# Designing a minibinder against an L,D-transpeptidase domain

The target was an L,D-TPase (L,D-transpeptidase) catalytic domain-containing protein from Gammaproteobacteria. The sequence used may represent just one domain.

Target sequence: MKHKLIVVPFCLSAVACAPTDPSTMVVDDAGYTHYTMHYTMDNKGSSYFPEKRPATGRKVFIFDPKATAWAAYDAQGNRVKTGSASGGKDFCEDVGRPCRTVTGTFRVYSKKGEECTSSIYPIETNGGAKMPYCMHFNGGYSIHGAYEVPNYNASHGCVRVLPSAAKWLNENFVDVGTTVIVKPYN

Starting binder, 65 residues: MNEAHTDLMVEYVEKYGENTEKRLHKLHKFLFAMAERNADNEDYDDEDQEEDLEELREFLDELFK

In silico complex, binder last:
């Protein structure tokens, strides 16, 4: 609630919130709203990312915050898929600090399915925020499914991707050891 | 945190299997604390990185025990 009057609590029953499709939202016994997975996917970034990169012998996921898009490359450097992404915003007012996604090269060291939750966020509950199909690459930060993937960086540092993209990445592409590149915000 | 840290975590997962939810929670708390400690260190260097990697290795040894 204090994070934003409009979003704030998650005014779980009375306020029209994103997503716009009520069938995508489920309220649990504790009153928290959850997404059900929908087949929502796009191909944003398909004209931005090259179709081929140098082969590395590892699968690579690239997030570019300048394009708000991701690309998946196989071990031979062929582009397999692209899509919309939203990373960390410049400043997170609710926690009073910068929250850009940390840039650089990392490796996925953990992934969980639809039931994944954050160990850190929300801060006030010491975790519990839904991160379906999470793929951790930097501390508690992950690539995960989200309904809100706007064309600007909006998260606390995780890389949000569309729900069907998260499912596909988690189940068909990303393994422990996959390289994650977060490109500079400049 | 950087590629060296995540390479080390991948090493442990490949050897001992994926983290349970409880283990992963402990790991994330530890990594968060390490990142916060380093956020104010303007003079962070290769010796500091090697010390952090050794600290992480010791933590992972205990975590997977």
């Amino acid at each position: 609630m204090k994070h934003k009057l409009i979003v704030v609590p998650f005014c779980l029953s009375a306020v029209a919130c994103a997503p716009t499709d009520p069938s995508t939202m489920v309220v649990d016994d504790a009153g928290y709203t959850h997404y059900t997975m929908h087949y929502t996917m796009d191909n944003k970034g398909s004209s931005y990312f090259p179709e081929k990169r140098p082969a590395t012998g590892r699968k690579v996921f690239i997030f570019d915050p300048k394009a708000t898009a991701w690309a998946a490359y196989d071990a031979q450097g062929n582009r397999v898929k692209t899509g919309s992404a939203s990373g960390g915003k410049d400043f997170c007012e609710d926690v009073g600090r910068p929250c850009r996604t940390v840039t650089g090269t990392f490796r996925v060291y953990s992934k969980k399915g639809e039931e994944c939750t954050s160990s850190i966020y929300p801060i006030e509950t010491n975790g519990g925020a839904k991160m379906p199909y999470c793929m951790h690459f930097n501390g508690g930060y992950s690539i995960h499914g989200a309904y809100e993937v706007p064309n600007y960086n909006a998260s606390h540092g995780c890389v949000r991707v569309l729900p069907s993209a998260a499912k596909w990445l988690n189940e068909n592409f990303v393994d422990v050891g996959t390289t994650v590149i977060v490109k500079p915000y400049n | 945190m950087n590629e060296a840290h995540t390479d080390l975590m991948v090493e442990y997962v490949e050897k001992y299997g994926e983290n349970t939810e409880k283990r992963l929670h402990k790991l994330h708390k530890f990594l968060f604390a390490m990142a916060e400690r380093n956020a104010d260190n303007e003079d962070y260097d290769d010796e500091d990185q090697e010390e952090d990697l050794e600290e992480l290795r010791e933590f992972l040894d205990e975590l997977f025990k």

The site centred on the target's strand residues T105 to S110 and H136 to N138, bordered by loops carrying K112, S119, I120, G139, G140 and V176. The binder's first helix lay against target T105, R107 and Y109, while its second ran from Y109 toward I120 and G139.

All structures and outcomes described here came from computation, with no laboratory measurement. Each variant was made from the working design, the best binder up to that point, and compared with it. Changed positions always belong to the binder.

## 1. Positions 3, 10 and 29

The changes were E to L at position 3, V to A at position 10 and K to L at position 29. E3 had contacted target T105 and formed a salt bridge with R58. V10 had nestled among target R107, Y109, V176 and G177, and K29 had hydrogen-bonded to target N126.

The variant scored far below the starting design and could not be placed reliably on the target. Alanine may have left a cavity at position 10, although the simultaneous changes obscured the cause.

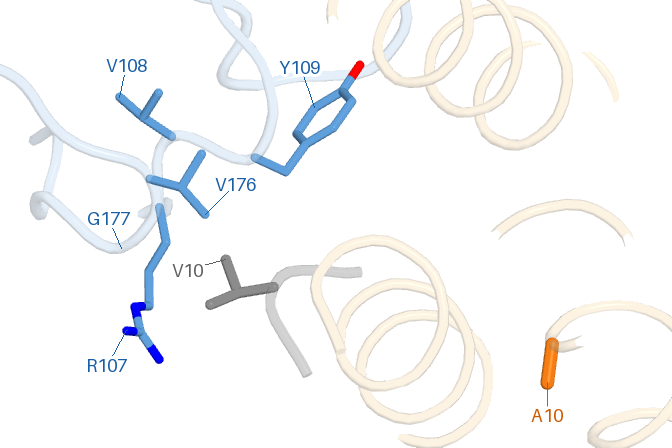
V to A at position 10, overlaid on the earlier pose near target R107, Y109 and V176, with the old side chain gray, the new one orange and target residues blue. The close-ups each come from a single predicted structure, whose polar contacts are dashed; a bond that most other predictions lack is treated as absent in the text.

## 2. Position 19

This variant changed N to F at position 19, a loop residue whose backbone had hydrogen-bonded to target K112.

The predicted gain was large, and this became the working design. F19 kept the bond and added packing against target Y109. Its ring probably helped by burying tyrosine surface that the small, polar asparagine had left exposed.

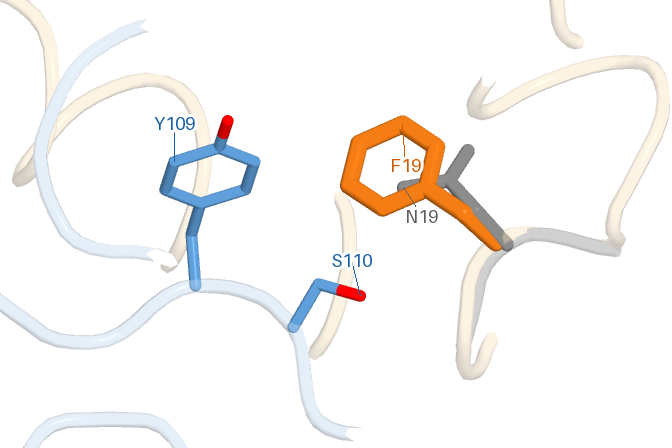
N to F at position 19, beside target Y109 and S110.

## 3. Position 23

The change was R to Q at position 23, where the arginine had made no lasting contact with the target.

The variant scored about level with the working design and was not kept. Glutamine also stayed out of the interface, which likely explained the indifference.

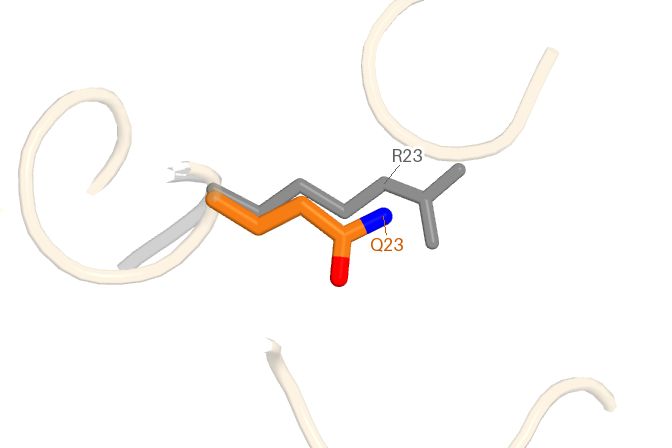
R to Q at position 23, with no target residue close enough to show.

## 4. Position 21

Next came E to D at position 21, in the second helix, where glutamate had only grazed target K112.

This was a better predicted binder and was carried forward. D21 formed a salt bridge with K112, suggesting that the shorter side chain positioned the same charge more suitably. Binder H28 also gained packing against target Y109 while losing a hydrogen bond to the G139 backbone.

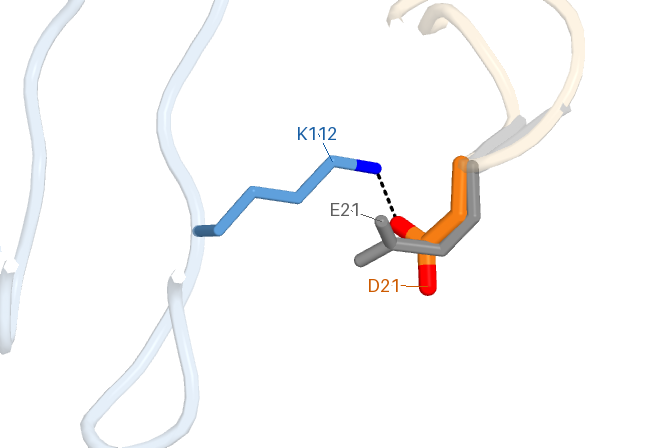
E to D at position 21, beside target K112.

## 5. Positions 3, 5 and 25

This variant combined E to L at position 3, H to F at position 5 and H to E at position 25. E3 had paired with target R58 and shared a backbone hydrogen bond with T105. H5 had no steady partner, and H25 had hydrogen-bonded to target S119.

It scored above the working design, and all three changes were kept. L3 retained the backbone bond and spread across target T105, F106 and R107, while F5 stayed out of contact and E25 merely brushed S119. Leucine's nonpolar packing plausibly outweighed the lost polar contacts, though no change was isolated. This also made L3 an unlikely sole cause of the loss in variant 1.

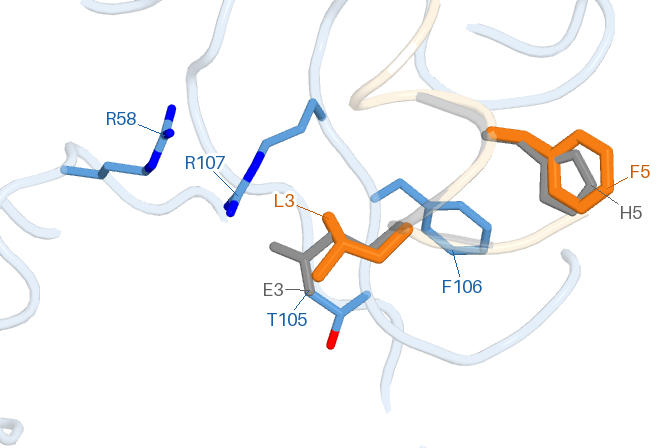
E to L at position 3 and H to F at position 5, with target R58, T105, F106 and R107.

## 6. Positions 7, 18 and 31

The changes were D to I at position 7, E to H at position 18 and L to I at position 31. D7 had formed a salt bridge with target R107, E18 had no regular contact, and L31 had rested on target G139.

A large predicted loss followed, with no dependable binding pose. Removing the arginine's charge partner was one possible cause. Another was isoleucine's branching near the backbone, which suits helices less well than leucine's shape.

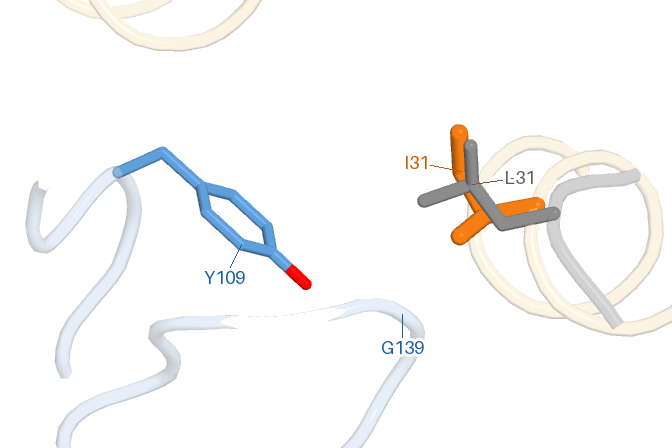
L to I at position 31, overlaid on the earlier pose near target Y109 and G139.

## 7. Positions 9, 19 and 20

Here M to F at position 9 accompanied F to L at position 19 and T to P at position 20. M9 and F19 had both leaned on target Y109, and T20 had skimmed target K112.

The result was a much poorer predicted binder. F9 still reached Y109, but L19 kept only its backbone bond to K112, and binder T6 also lost contact with Y109. New contacts from binder E18 did not compensate. Uncovering the tyrosine probably mattered, and proline may have strained the loop.

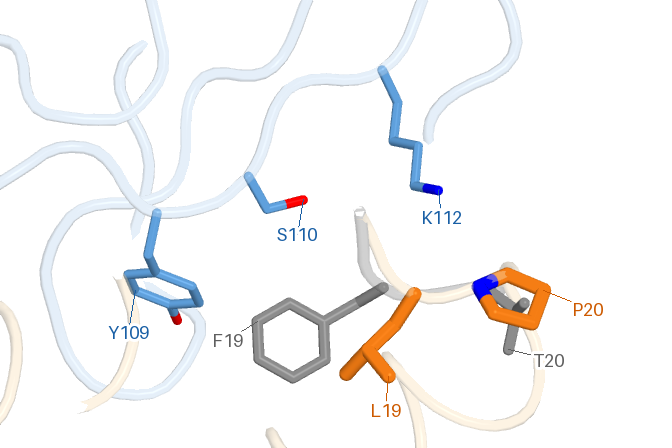
F to L at position 19 and T to P at position 20, near target Y109, S110 and K112.

## 8. Positions 3, 19 and 20

This variant carried L to P at position 3, F to L at position 19 and T to V at position 20. L3 had lain along target T105 to R107, F19 against Y109, and T20 lightly against K112.

It scored far below the working design. P3 still touched T105 but lost the backbone hydrogen bond, consistent with proline lacking an amide hydrogen. L19 hardly reached Y109, and V20 made no steady contact. Weakening either the strand contact or the tyrosine packing could have contributed.

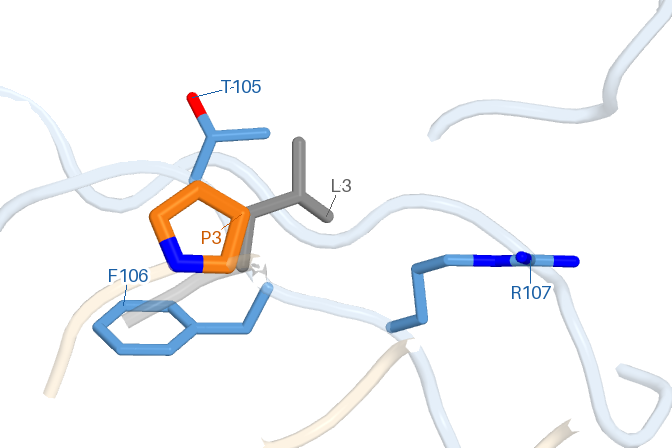
L to P at position 3, beside target T105, F106 and R107.

## 9. Positions 1, 6 and 7

The changes were M to T at position 1, T to D at position 6 and D to Y at position 7. M1 had made only glancing contacts. T6 had hydrogen-bonded to the target R107 backbone and touched Y109, while D7 had paired with R107's charge.

The predicted loss was large, and no reliable complex emerged. Tyrosine could not supply a salt bridge, and aspartate at position 6 may have put a charge in a partly buried space. Their effects could not be separated.

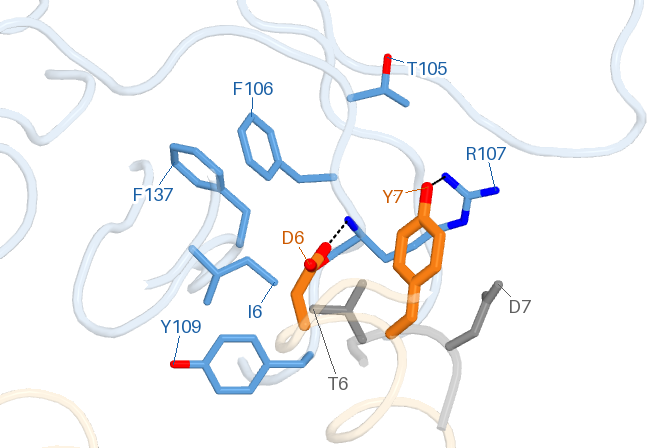
T to D at position 6 and D to Y at position 7, near target F106, R107 and Y109.

## 10. Positions 3, 6 and 10

Within the first helix, L to D at position 3 joined T to Q at position 6 and V to F at position 10. Together the old residues had covered the target strand from T105 to Y109, with V10 also reaching V176 and G177.

This was a far poorer predicted binder. D3 lost steady contact, although Q6 hydrogen-bonded to the strand's backbone and F10 kept valine's partners. Binder V13 and H28 stopped packing against target V176 and Y109, respectively. Losing leucine probably hurt, and the bulkier replacements may have displaced the helices.

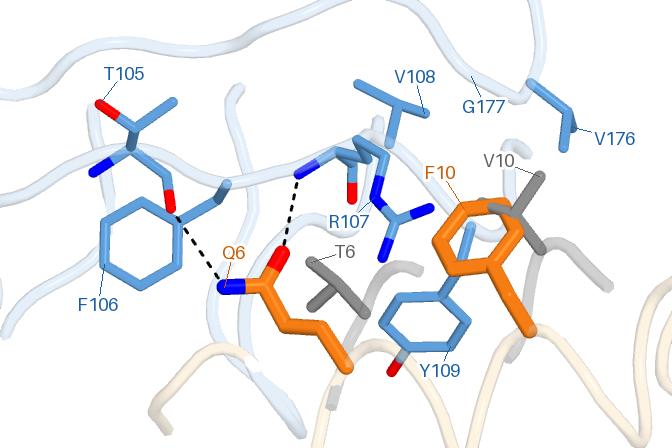
V to F at position 10 and T to Q at position 6, with target T105 to Y109, V176 and G177.

## 11. Positions 9, 18 and 27

The changes were M to F at position 9, E to Q at position 18 and L to K at position 27. M9 and L27 had both pressed against target Y109, whereas E18 had no consistent partner.

The variant scored far below the working design, and its pose was uncertain. Burying lysine's charge in the nonpolar cluster around Y109 was a plausible cause, but F9, also present in variant 7, could not be excluded.

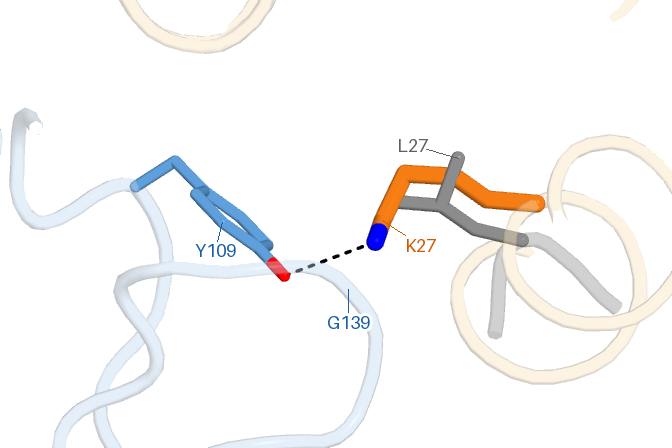
L to K at position 27, near target Y109 and G139.

## 12. Positions 6, 19 and 20

This variant combined T to D at position 6, F to L at position 19 and T to Y at position 20. T6 had contacted target R107 and Y109, F19 had engaged Y109 and K112, and T20 had just reached K112.

It brought a large predicted loss. D6 kept the bond to the R107 backbone but left Y109, and neither L19 nor Y20 held a contact. Binder L3 lost its backbone bond, and V10 its packing against target R107. Every variant containing L19 had now fared badly, supporting a role for the aromatic ring, though that change was never made alone.

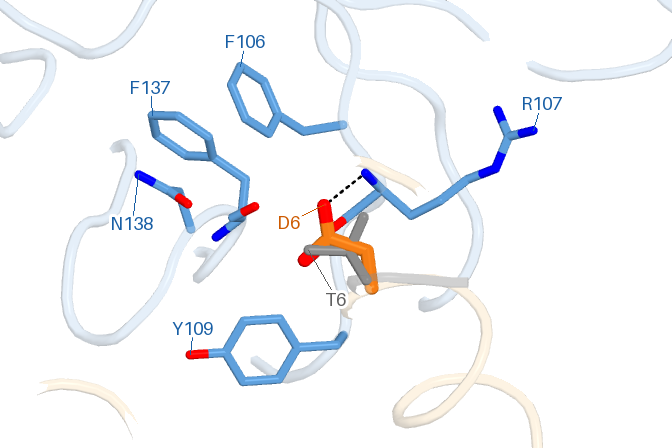
T to D at position 6, near target F106, R107, Y109, F137 and N138.

## 13. Positions 7, 28 and 31

The changes were D to E at position 7, H to N at position 28 and L to M at position 31. D7 had paired with target R107, and L31 had covered target G139. H28 had hydrogen-bonded to target Y109 and lain against it, H136 and G140.

Predicted binding was essentially unchanged, so the working design stayed. E7 preserved the salt bridge, N28 hydrogen-bonded to Y109, H136 and the G140 backbone, and M31 still covered G139. Each replacement apparently retained the useful chemistry.

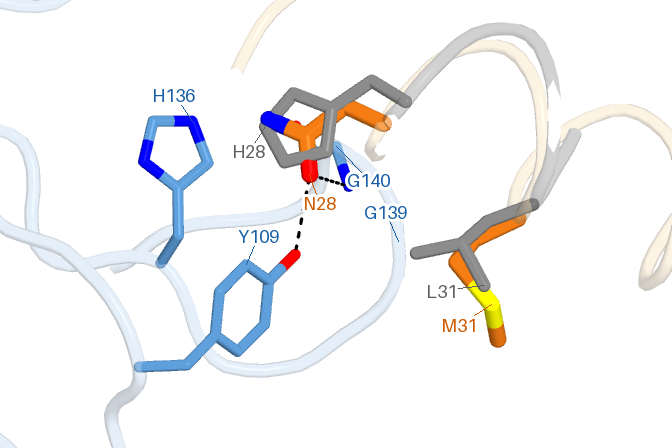
H to N at position 28 and L to M at position 31, with target Y109, H136, G139 and G140.

## 14. Position 28

H to N at position 28 was then made alone, removing the ring that had sat among target Y109, H136 and G140.

The variant scored about the same and was not adopted. N28 kept the Y109 hydrogen bond and G140 contact, and binder K29 gained packing against target S119. The ring therefore seemed dispensable when another polar group took its place.

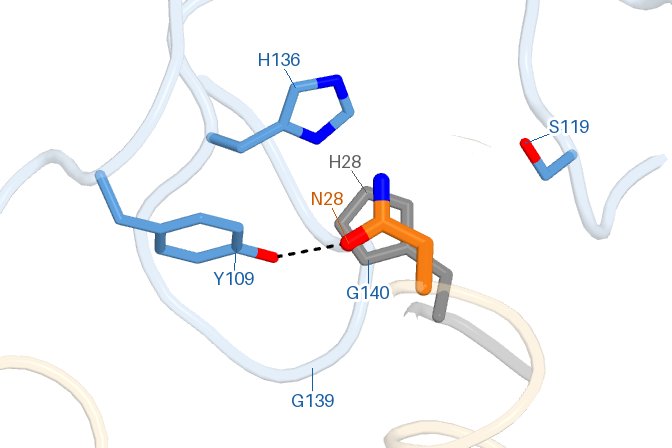
H to N at position 28, near target Y109, H136 and G140.

## 15. Position 24

The change was L to Y at position 24, where leucine had fitted against target S110 and K112.

This was a poorer predicted binder. Y24 gained a hydrogen bond to target H136 but left S110, and target K112 lost both its bond to the binder's F19 backbone and its salt bridge with D21. The larger ring likely disturbed more than it added.

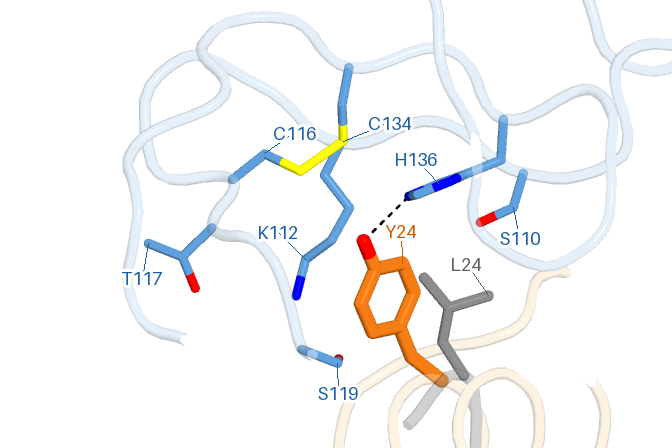
L to Y at position 24, near target S110, K112, S119 and H136.

## 16. Position 32

This variant changed F to L at position 32, which had rested against target I120.

There was no clear predicted gain or loss, and F32 was retained. Leucine also reached I120, suggesting that an aromatic ring was unnecessary here. The salt bridge between binder E36 and target R97 disappeared without evident cost.

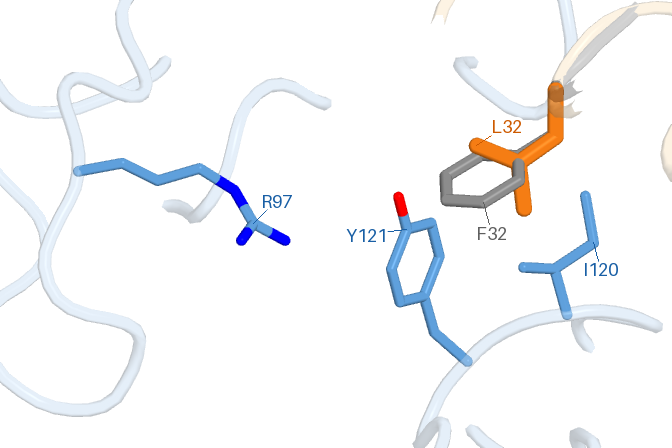
F to L at position 32, beside target R97, I120 and Y121.

## 17. Position 3

The change was L to A at position 3, where leucine had covered target T105, F106 and R107.

The variant scored below the working design. A3 kept the backbone hydrogen bond to T105 but lost the packing, implying that leucine's side chain made its own contribution.

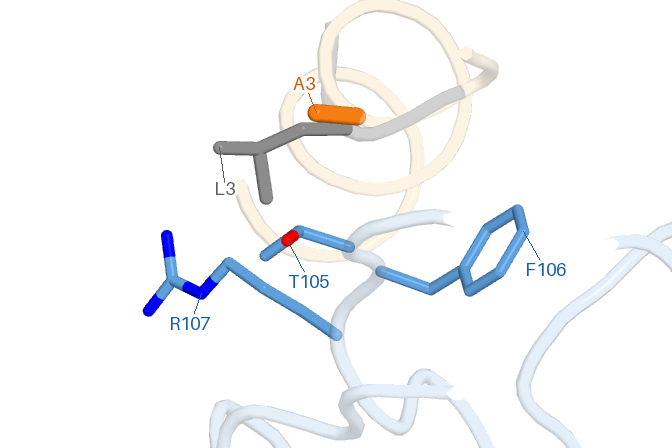
L to A at position 3, beside target T105, F106 and R107.

## The final design

Variant 5 was the best overall, a far better predicted binder than the start, with a confidently modelled interface. It carried E to L at position 3, H to F at position 5, N to F at position 19, E to D at position 21 and H to E at position 25.

Final sequence: MNLAFTDLMVEYVEKYGEFTDKRLEKLHKFLFAMAERNADNEDYDDEDQEEDLEELREFLDELFK

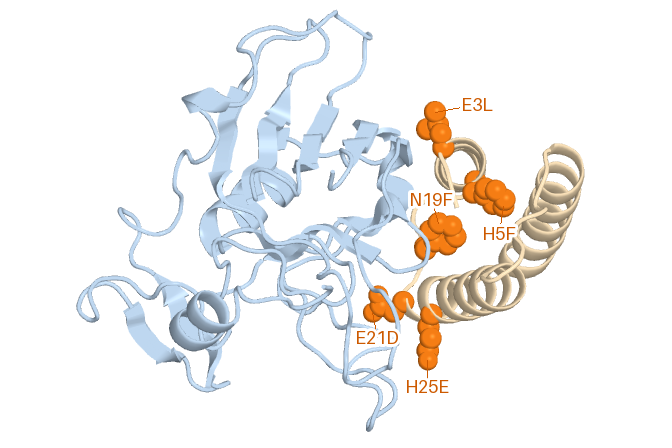
The final complex, with the target pale blue, the binder pale orange and side chains that differ from the start as orange spheres.

## What this target wants from a binder

The predictions favored surrounding target Y109 with nonpolar side chains. F19 gave the clearest gain, joining binder M9, V10 and L27. Along the neighboring stretch of target strand, they favored leucine at position 3 with its backbone bond intact, a small neutral hydrogen-bonding residue at position 6, and an acid at position 7 facing R107. Near target K112, they preferred aspartate at position 21 and leucine over tyrosine at position 24.

Other positions were more permissive. Position 28 accepted histidine or asparagine as a hydrogen-bond partner for target Y109, position 31 accepted leucine or methionine, and position 32 accepted phenylalanine or leucine.

Single changes argued against shrinking position 3 to alanine or crowding position 24. Less certainly, because the changes came in groups, the predictions disfavored proline or aspartate at position 3, charge at positions 6 and 27, resizing V10, and removing the acid at position 7 or the ring at position 19.